Student: The target is Peptidase M23 from an unclassified Streptomyces, with this sequence: MNRLMRHSVTALAAAAFAVGGLAGTAQAAPAAPSGGDPTLTDVYIWATGVNLRQHPTRNSNVLAVRSTYWLDAVCQKRGEYVHDPAVGGNSWWTAVQEFSGSDIAWVNNLYLRGGEKIAGVPDC

The starting minibinder is: QRPVTAEEERIFLAIVDRRLAKKGNLSPEQIEEIREQMLRQFRKMKQHGASKADARIFLEANRDELGGLSPEDIDEMLEELRPII

Predicted structure:
């Protein structure tokens, strides 16, 4: 489940804008995501109880827990090596846009479909 | 697979709304958030060719975060989703 990312669209709307029409920053083109592509890559959590964290390390806050769940990936980079005896090990982490306000979270690639480093997700 | 049509989204949201309305302990903010989350997952599952079995796995794995769906809720939702999956 996405968290309670409320329409951080509402947070975006709070950025004040043209009244009565399109959003007040109608002159602004959508910003390209990290990696230069305006469309984020879909990634999939194949496991249950997977922590989405503040940084690419288990020594950081858990922001959400997701199970068998599609996410929008921003980029991937090396972080803490995670070993899970049932699954294997991985030092790659993917930044996902799960929360409003441009907040991102990190998930270890071990729990994402697509192997050690996921094709189609740009490097950070 | 193909993008979800506006009609399919309305049908999906009606199914979700009926279940969320029966949960007496959810705030309006929680209902809206669950509703949006479920809609995003529905769109992606359709985009990626998800089956009815995949939909069941999602609902079962996330029952608690989706407002406490009972096994009966899940069975009913999956039956109602059949025309649009």
């Amino acid at each position: 489940m996405n968290r309670l990312m409320r329409h951080s669209v509402t947070a975006l709307a709070a950025a004040a804008f043209a009244v009565g029409g399109l959003a007040g920053t109608a002159q602004a083109a959508p910003a390209a995501p990290s990696g230069g592509d305006p469309t984020l890559t879909d990634v999939y959590i194949w496991a249950t109880g997977v922590n989405l964290r503040q940084h690419p390390t288990r020594n950081s806050n858990v922001l959400a827990v997701r199970s068998t769940y599609w996410l929008d990936a921003v980029c991937q980079k090396r972080g803490e090596y995670v070993h899970d005896p049932a699954v294997g090990g991985n030092s790659w982490w993917t930044a996902v846009q799960e929360f409003s306000g441009s907040d991102i979270a990190w998930v270890n690639n071990l729990y994402l479909r697509g192997g050690e480093k996921i094709a189609g997700v740009p490097d950070c | 697979q193909r993008p979800v049509t506006a009609e399919e989204e309305r049908i999906f949201l009606a199914i979700v709304d009926r279940r969320l309305a029966k949960k007496g302990n959810l705030s309006p903010e929680q209902i809206e958030e669950i509703r949006e989350q479920m809609l995003r997952q529905f769109r992606k599952m359709k985009q990626h060719g998800a089956s009815k079995a995949d939909a069941r796995i999602f609902l079962e794995a996330n029952r608690d975060e989706l407002g406490g769906l009972s096994p009966e809720d899940i069975d009913e939702m999956l039956e109602e989703l059949r025309p649009i999956i």

Every structure and binding effect discussed here is predicted rather than measured.

In the first trial, does the binder carrying E33D and L66K lose affinity for the target?

Tutor: Yes, predicted affinity is lost. Binder E33, in helix 2, only grazes target L4, and the shorter D33 has no lasting contact. Binder position 66, in helix 3, has none before or after. The binder moves somewhat, but the contacts don't explain the loss. The starting design remains the parent, the best so far, on which the next mutations are made.

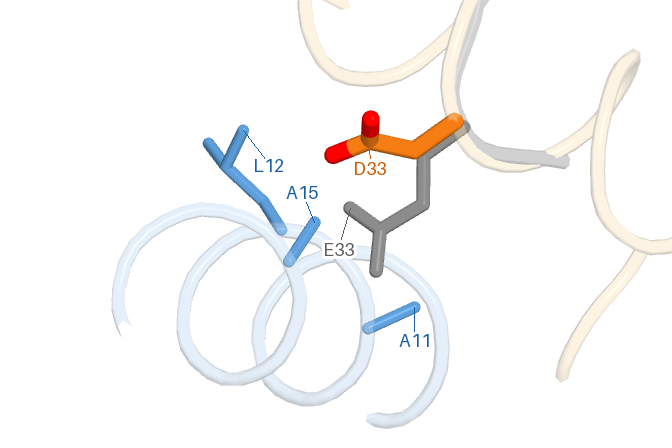
E33D near target A11, L12 and A15, with the old side chain gray, the new one orange and target residues blue. These views use one predicted model apiece and draw its polar contacts as dashes; a bond that most other predictions lack is treated as absent in the text.

Student: What is your best estimate for E33R with H48W: is binding strengthened, weakened or preserved?

Tutor: Greatly weakened, by this prediction. Binder H48, in helix 2, hydrogen-bonds to target D42 and rests against D42 and W70. The bulkier tryptophan keeps only the W70 contact, binder R33 finds no steady partner, and the binder sits differently. Losing the contact with target D42 may matter, though this trial cannot separate the two mutations.

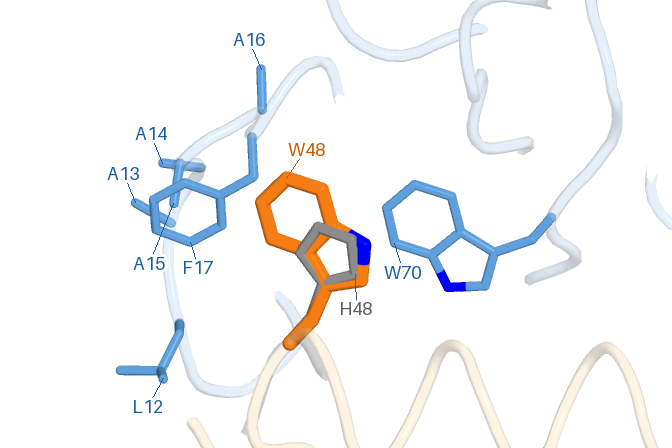
H48W with target W70 and the stretch from L12 to F17.

Student: Does N62D make the binder less effective at binding?

Tutor: No, it is predicted to be about equally effective, so the parent stays. Binder N62, in helix 3, hydrogen-bonds to the backbone of target S67. The similarly shaped aspartate keeps that bond and adds some packing against S67, with no evident benefit.

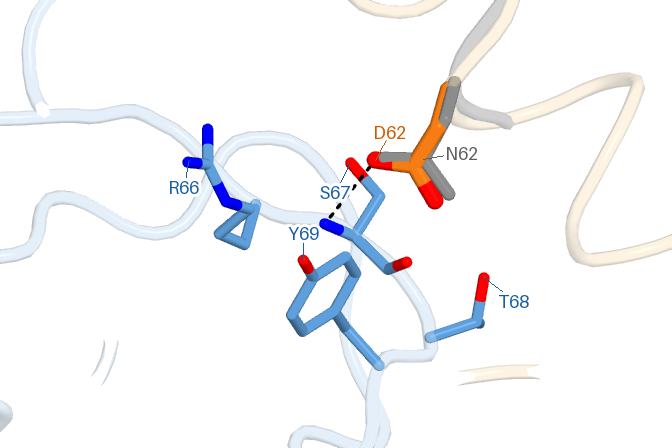
N62D beside target R66, S67, T68 and Y69.

Student: After Q47K, does the binder bind more or less avidly?

Tutor: More avidly, the model suggests, and this becomes the parent. Binder Q47, in helix 2, hydrogen-bonds to target D42, whereas the positively charged lysine forms a salt bridge with it. The pose also moves, so the charge pairing itself need not be the cause.

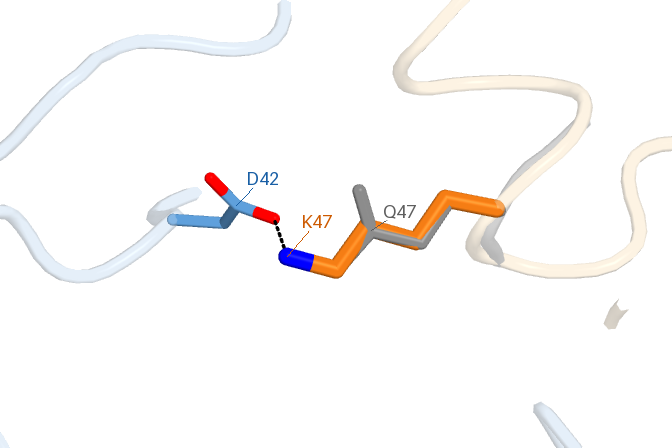
Q47K beside target D42.

Student: How would you characterise the impact of Q30E with H48G on the bound state?

Tutor: It is strongly destabilised in the prediction. In the parent, binder Q30, in helix 2, lies against target M1 and hydrogen-bonds to its backbone, while binder H48 engages target D42 and W70. The variant cannot be placed reliably, so its contacts are unknown. Glycine removes the side chain and tends to loosen helices, which could contribute.

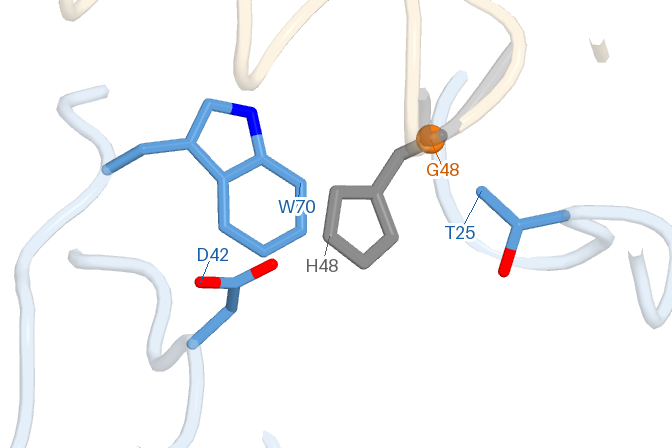
H48G overlaid on the parent's pose, with target T25, D42 and W70.

Student: Frankly, is F58I bad news for binding?

Tutor: Yes, predicted binding suffers. Binder F58, in helix 3, rests against target Y69. Isoleucine only brushes target Y44, T68 and W70, and the binder adopts another pose. A branched aliphatic side chain may be a poor substitute for the flat ring.

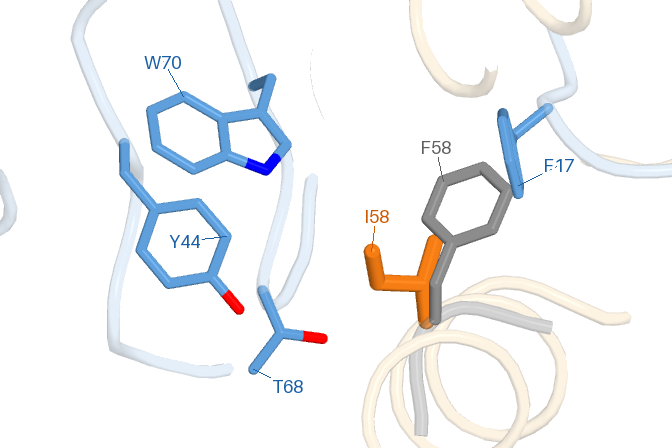
F58I with target F17, Y44, T68 and W70.

Student: Does the F58N variant lose affinity?

Tutor: Yes, a great deal of predicted affinity. Binder N58 trades the packing against target Y69 for a hydrogen bond to the backbone of T68, and binder A61 settles against target S67. Those additions apparently cannot replace a large hydrophobic ring, which fits the isoleucine result too.

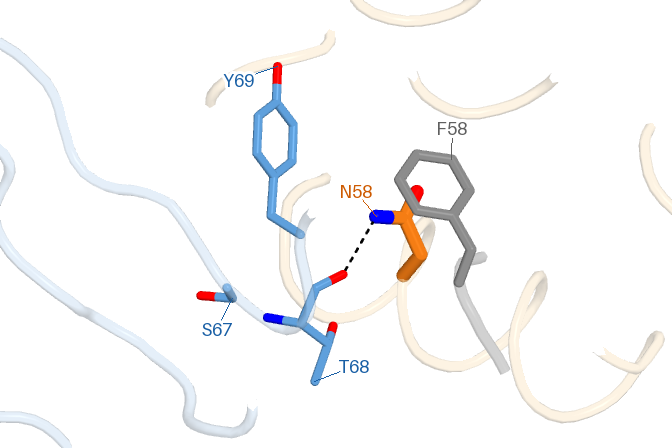
F58N beside target S67, T68 and Y69.

Student: Would you estimate that H48V strengthens, weakens or preserves binding?

Tutor: Weakens it sharply, by the computed estimate. Valine still touches target W70, but loses both the hydrogen bond and the packing with target D42. This mutation isolates binder position 48, and suggests that hydrophobic contact alone is insufficient. Histidine offers a ring for packing and nitrogens for hydrogen bonding in one side chain.

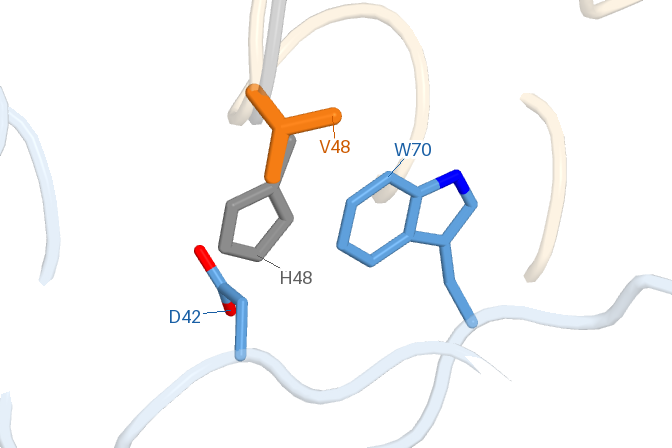
H48V beside target D42 and W70.

Student: Do Q30E and M45L together render the binder less effective?

Tutor: Yes, less effective in the model. Binder E30 loses the backbone hydrogen bond and packing that glutamine has with target M1. Binder position 45, also in helix 2, just skims target W70 as either methionine or leucine. The lost contact is a possible cause, but neither mutation is tested alone.

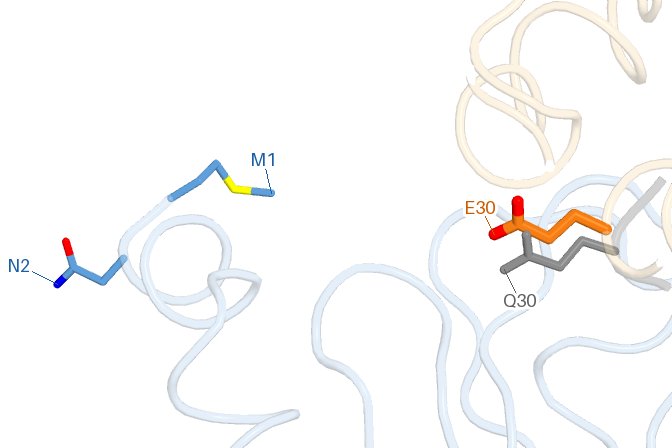
Q30E near target M1 and N2.

Student: With A61G and E65V, is binding more or less avid?

Tutor: More avid, according to the prediction, and both join Q47K in the parent. Both lie in helix 3. Binder A61 lightly touches target T48, S67 and T68, and glycine keeps only the latter two. Valine gives up binder E65's salt bridge to target R66. As the pose adjusts, the backbone of binder I57 gains a hydrogen bond to target T68, while binder F58 stops packing against target Y69. The helix may be seating more favorably, but neither mutation can take the credit alone.

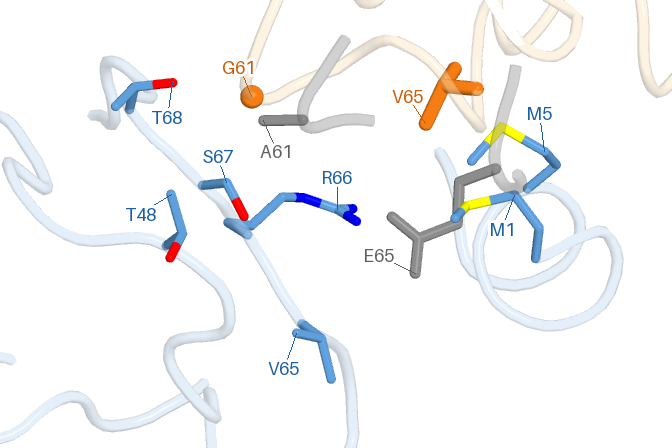
E65V and A61G near target T48, R66, S67 and T68.

Student: What do Q41F and N62Q do to the bound state?

Tutor: They are predicted to destabilise it severely. Binder Q41, in helix 2, lies against target Y69 and W70 and hydrogen-bonds to the W70 backbone, while binder N62 bonds to the backbone of target S67. No dependable pose emerges for the variant. Phenylalanine's side chain cannot make the first bond, and the longer glutamine might misplace the second, so either could contribute.

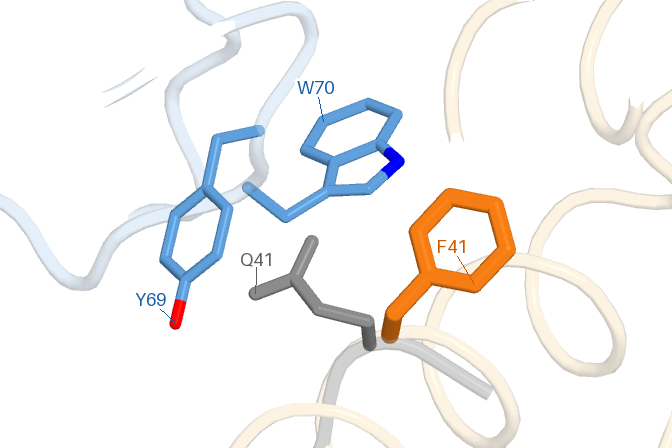
Q41F overlaid on the parent's pose, with target Y69 and W70.

Student: Plainly put, is I34M with R40K bad news?

Tutor: Yes, modelled binding suffers. Both are in helix 2, where binder position 34 makes no stable target contact either way. Binder R40 lies against target F99, whereas lysine instead forms salt bridges with target D72 and E98. Arginine's flat end group may suit that aromatic surface better, although an indirect effect of methionine remains possible.

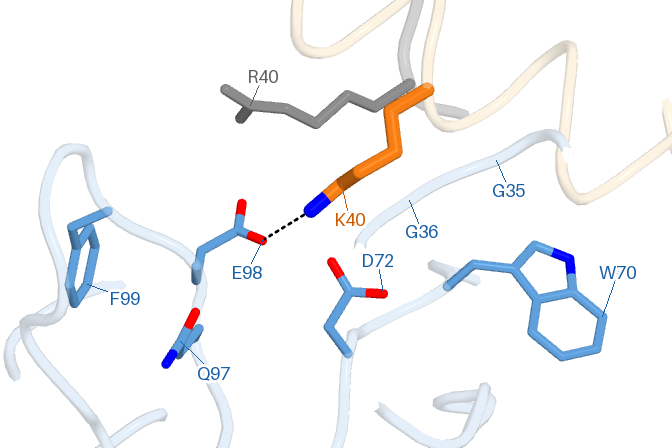
R40K near target W70, D72, E98 and F99.

Student: Does the S51T variant lose affinity for the target?

Tutor: No, predicted affinity is about the same, and the parent stays. Binder position 51 lies in a loop, and neither small hydroxyl-bearing residue keeps in contact with the target.

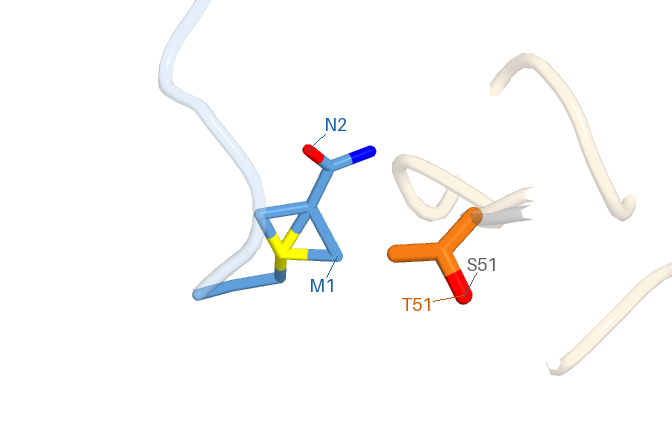
S51T near target M1 and N2.

Student: What is your estimate for K44L with V65D: stronger, weaker or preserved binding?

Tutor: Much weaker, by this prediction. Binder K44, in helix 2, packs against target D42 and W70 and forms salt bridges with D42 and D72. Leucine retains only the W70 contact. Meanwhile, binder D65 restores the bridge to target R66, binder F58 returns to target Y69, and the backbone of binder G61 bonds to target S67. Losing the lysine's charge plausibly outweighs all this, though the two mutations are confounded.

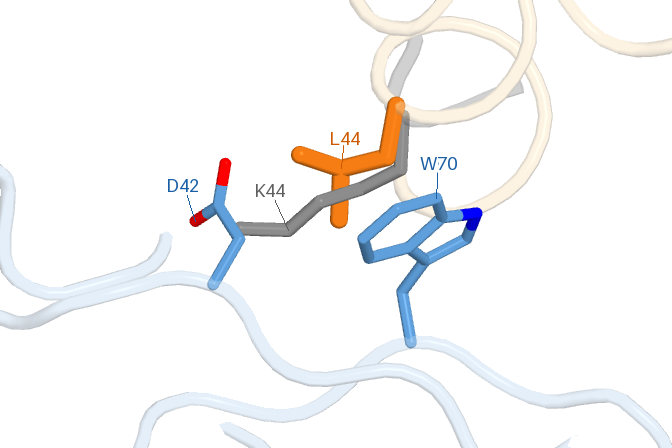
K44L beside target D42 and W70.

Student: Does K44N leave the binder less effective?

Tutor: Yes, far less effective in the prediction, and this mutation isolates binder position 44. Short, neutral asparagine still touches target W70 but loses the salt bridges to D42 and D72, just as leucine does. Both results suggest a need for reach and positive charge.

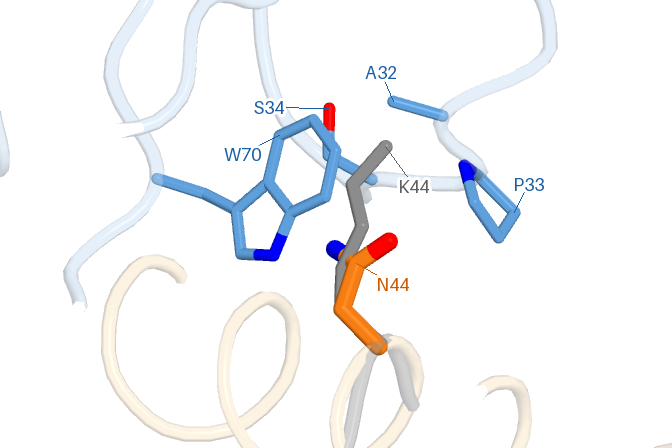
K44N with target A32, P33, S34 and W70.

Student: After D64N, does the binder bind more or less avidly?

Tutor: Apparently neither; predicted binding looks unchanged, and the mutation is not kept. Binder position 64, in helix 3, has no persistent target contact with or without its charge.

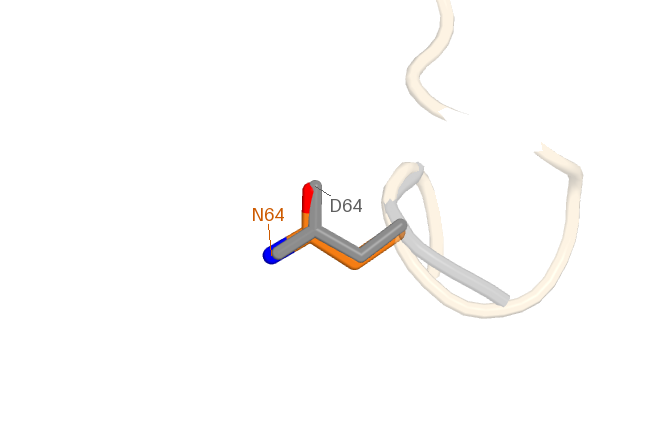
D64N, with no target residue close enough to be drawn.

Student: How would you characterise the impact of K47E on the bound state?

Tutor: It is essentially unaltered in the model, so lysine stays. Binder K47's salt bridge to target D42 gives way to two negative charges close together, and the binder repositions. The contacts don't explain this tolerance, which cautions against crediting the earlier Q47K gain to positive charge.

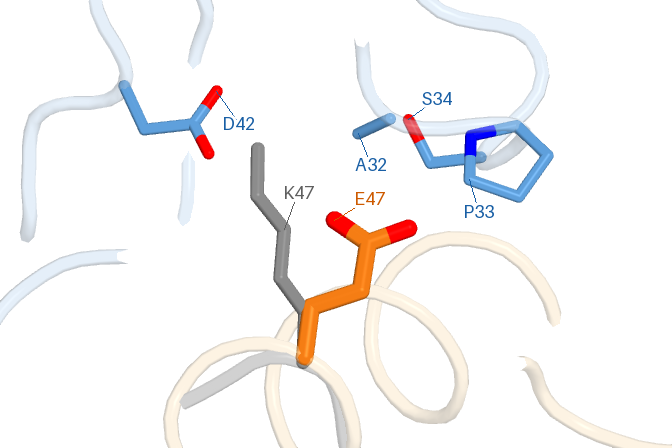
K47E near target A32, P33, S34 and D42.

Student: Honestly, is I34L bad news for binding?

Tutor: No, the prediction is neutral, and the parent stays. Binder position 34 swaps one hydrophobic side chain for another of the same size, and neither steadily engages the target.

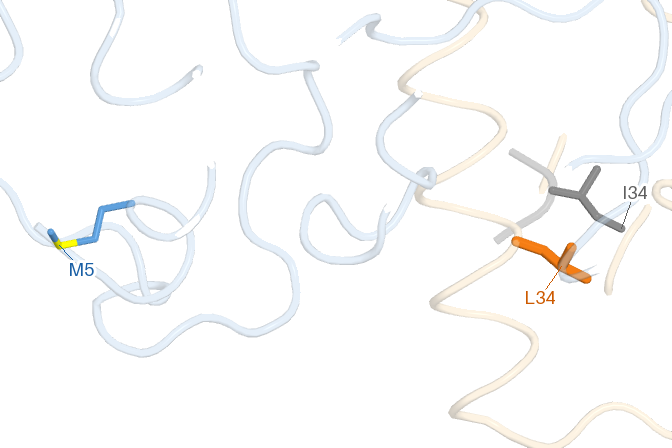
I34L near target M5.

Student: Which design is best overall?

Tutor: The one carrying Q47K, A61G and E65V, with a confidently modelled interface and far better predicted binding than the start: QRPVTAEEERIFLAIVDRRLAKKGNLSPEQIEEIREQMLRQFRKMKKHGASKADARIFLEGNRDVLGGLSPEDIDEMLEELRPII

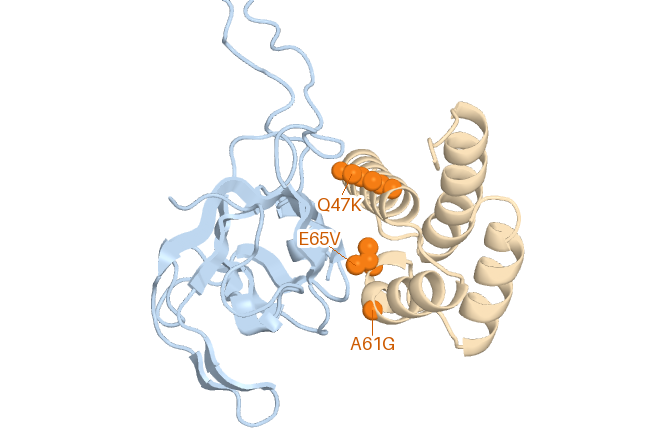
The whole final complex, with the target pale blue, the binder pale orange and side chains that differ from the start as orange spheres.

Student: What does this target want from a binder?

Tutor: On binder helix 2, the predictions most clearly favor a long, positive K44 reaching target D42 and D72, and binder H48 bonding to target D42 while resting against W70. On evidence from paired mutations, they also favor binder Q41 for the target W70 backbone and binder R40 against target F99. Binder position 47 does better with lysine than glutamine, yet tolerates glutamate.

On helix 3, they favor binder I57 against target T68, a short hydrogen-bonding residue at binder position 62 for the target S67 backbone, and binder G61 with V65. Phenylalanine at binder position 58 beats both replacements tried, although its contact with target Y69 is absent from the final design.

They disfavor neutral replacements at binder position 44, losing histidine's hydrogen bond at 48, and sacrificing established packing for new salt bridges.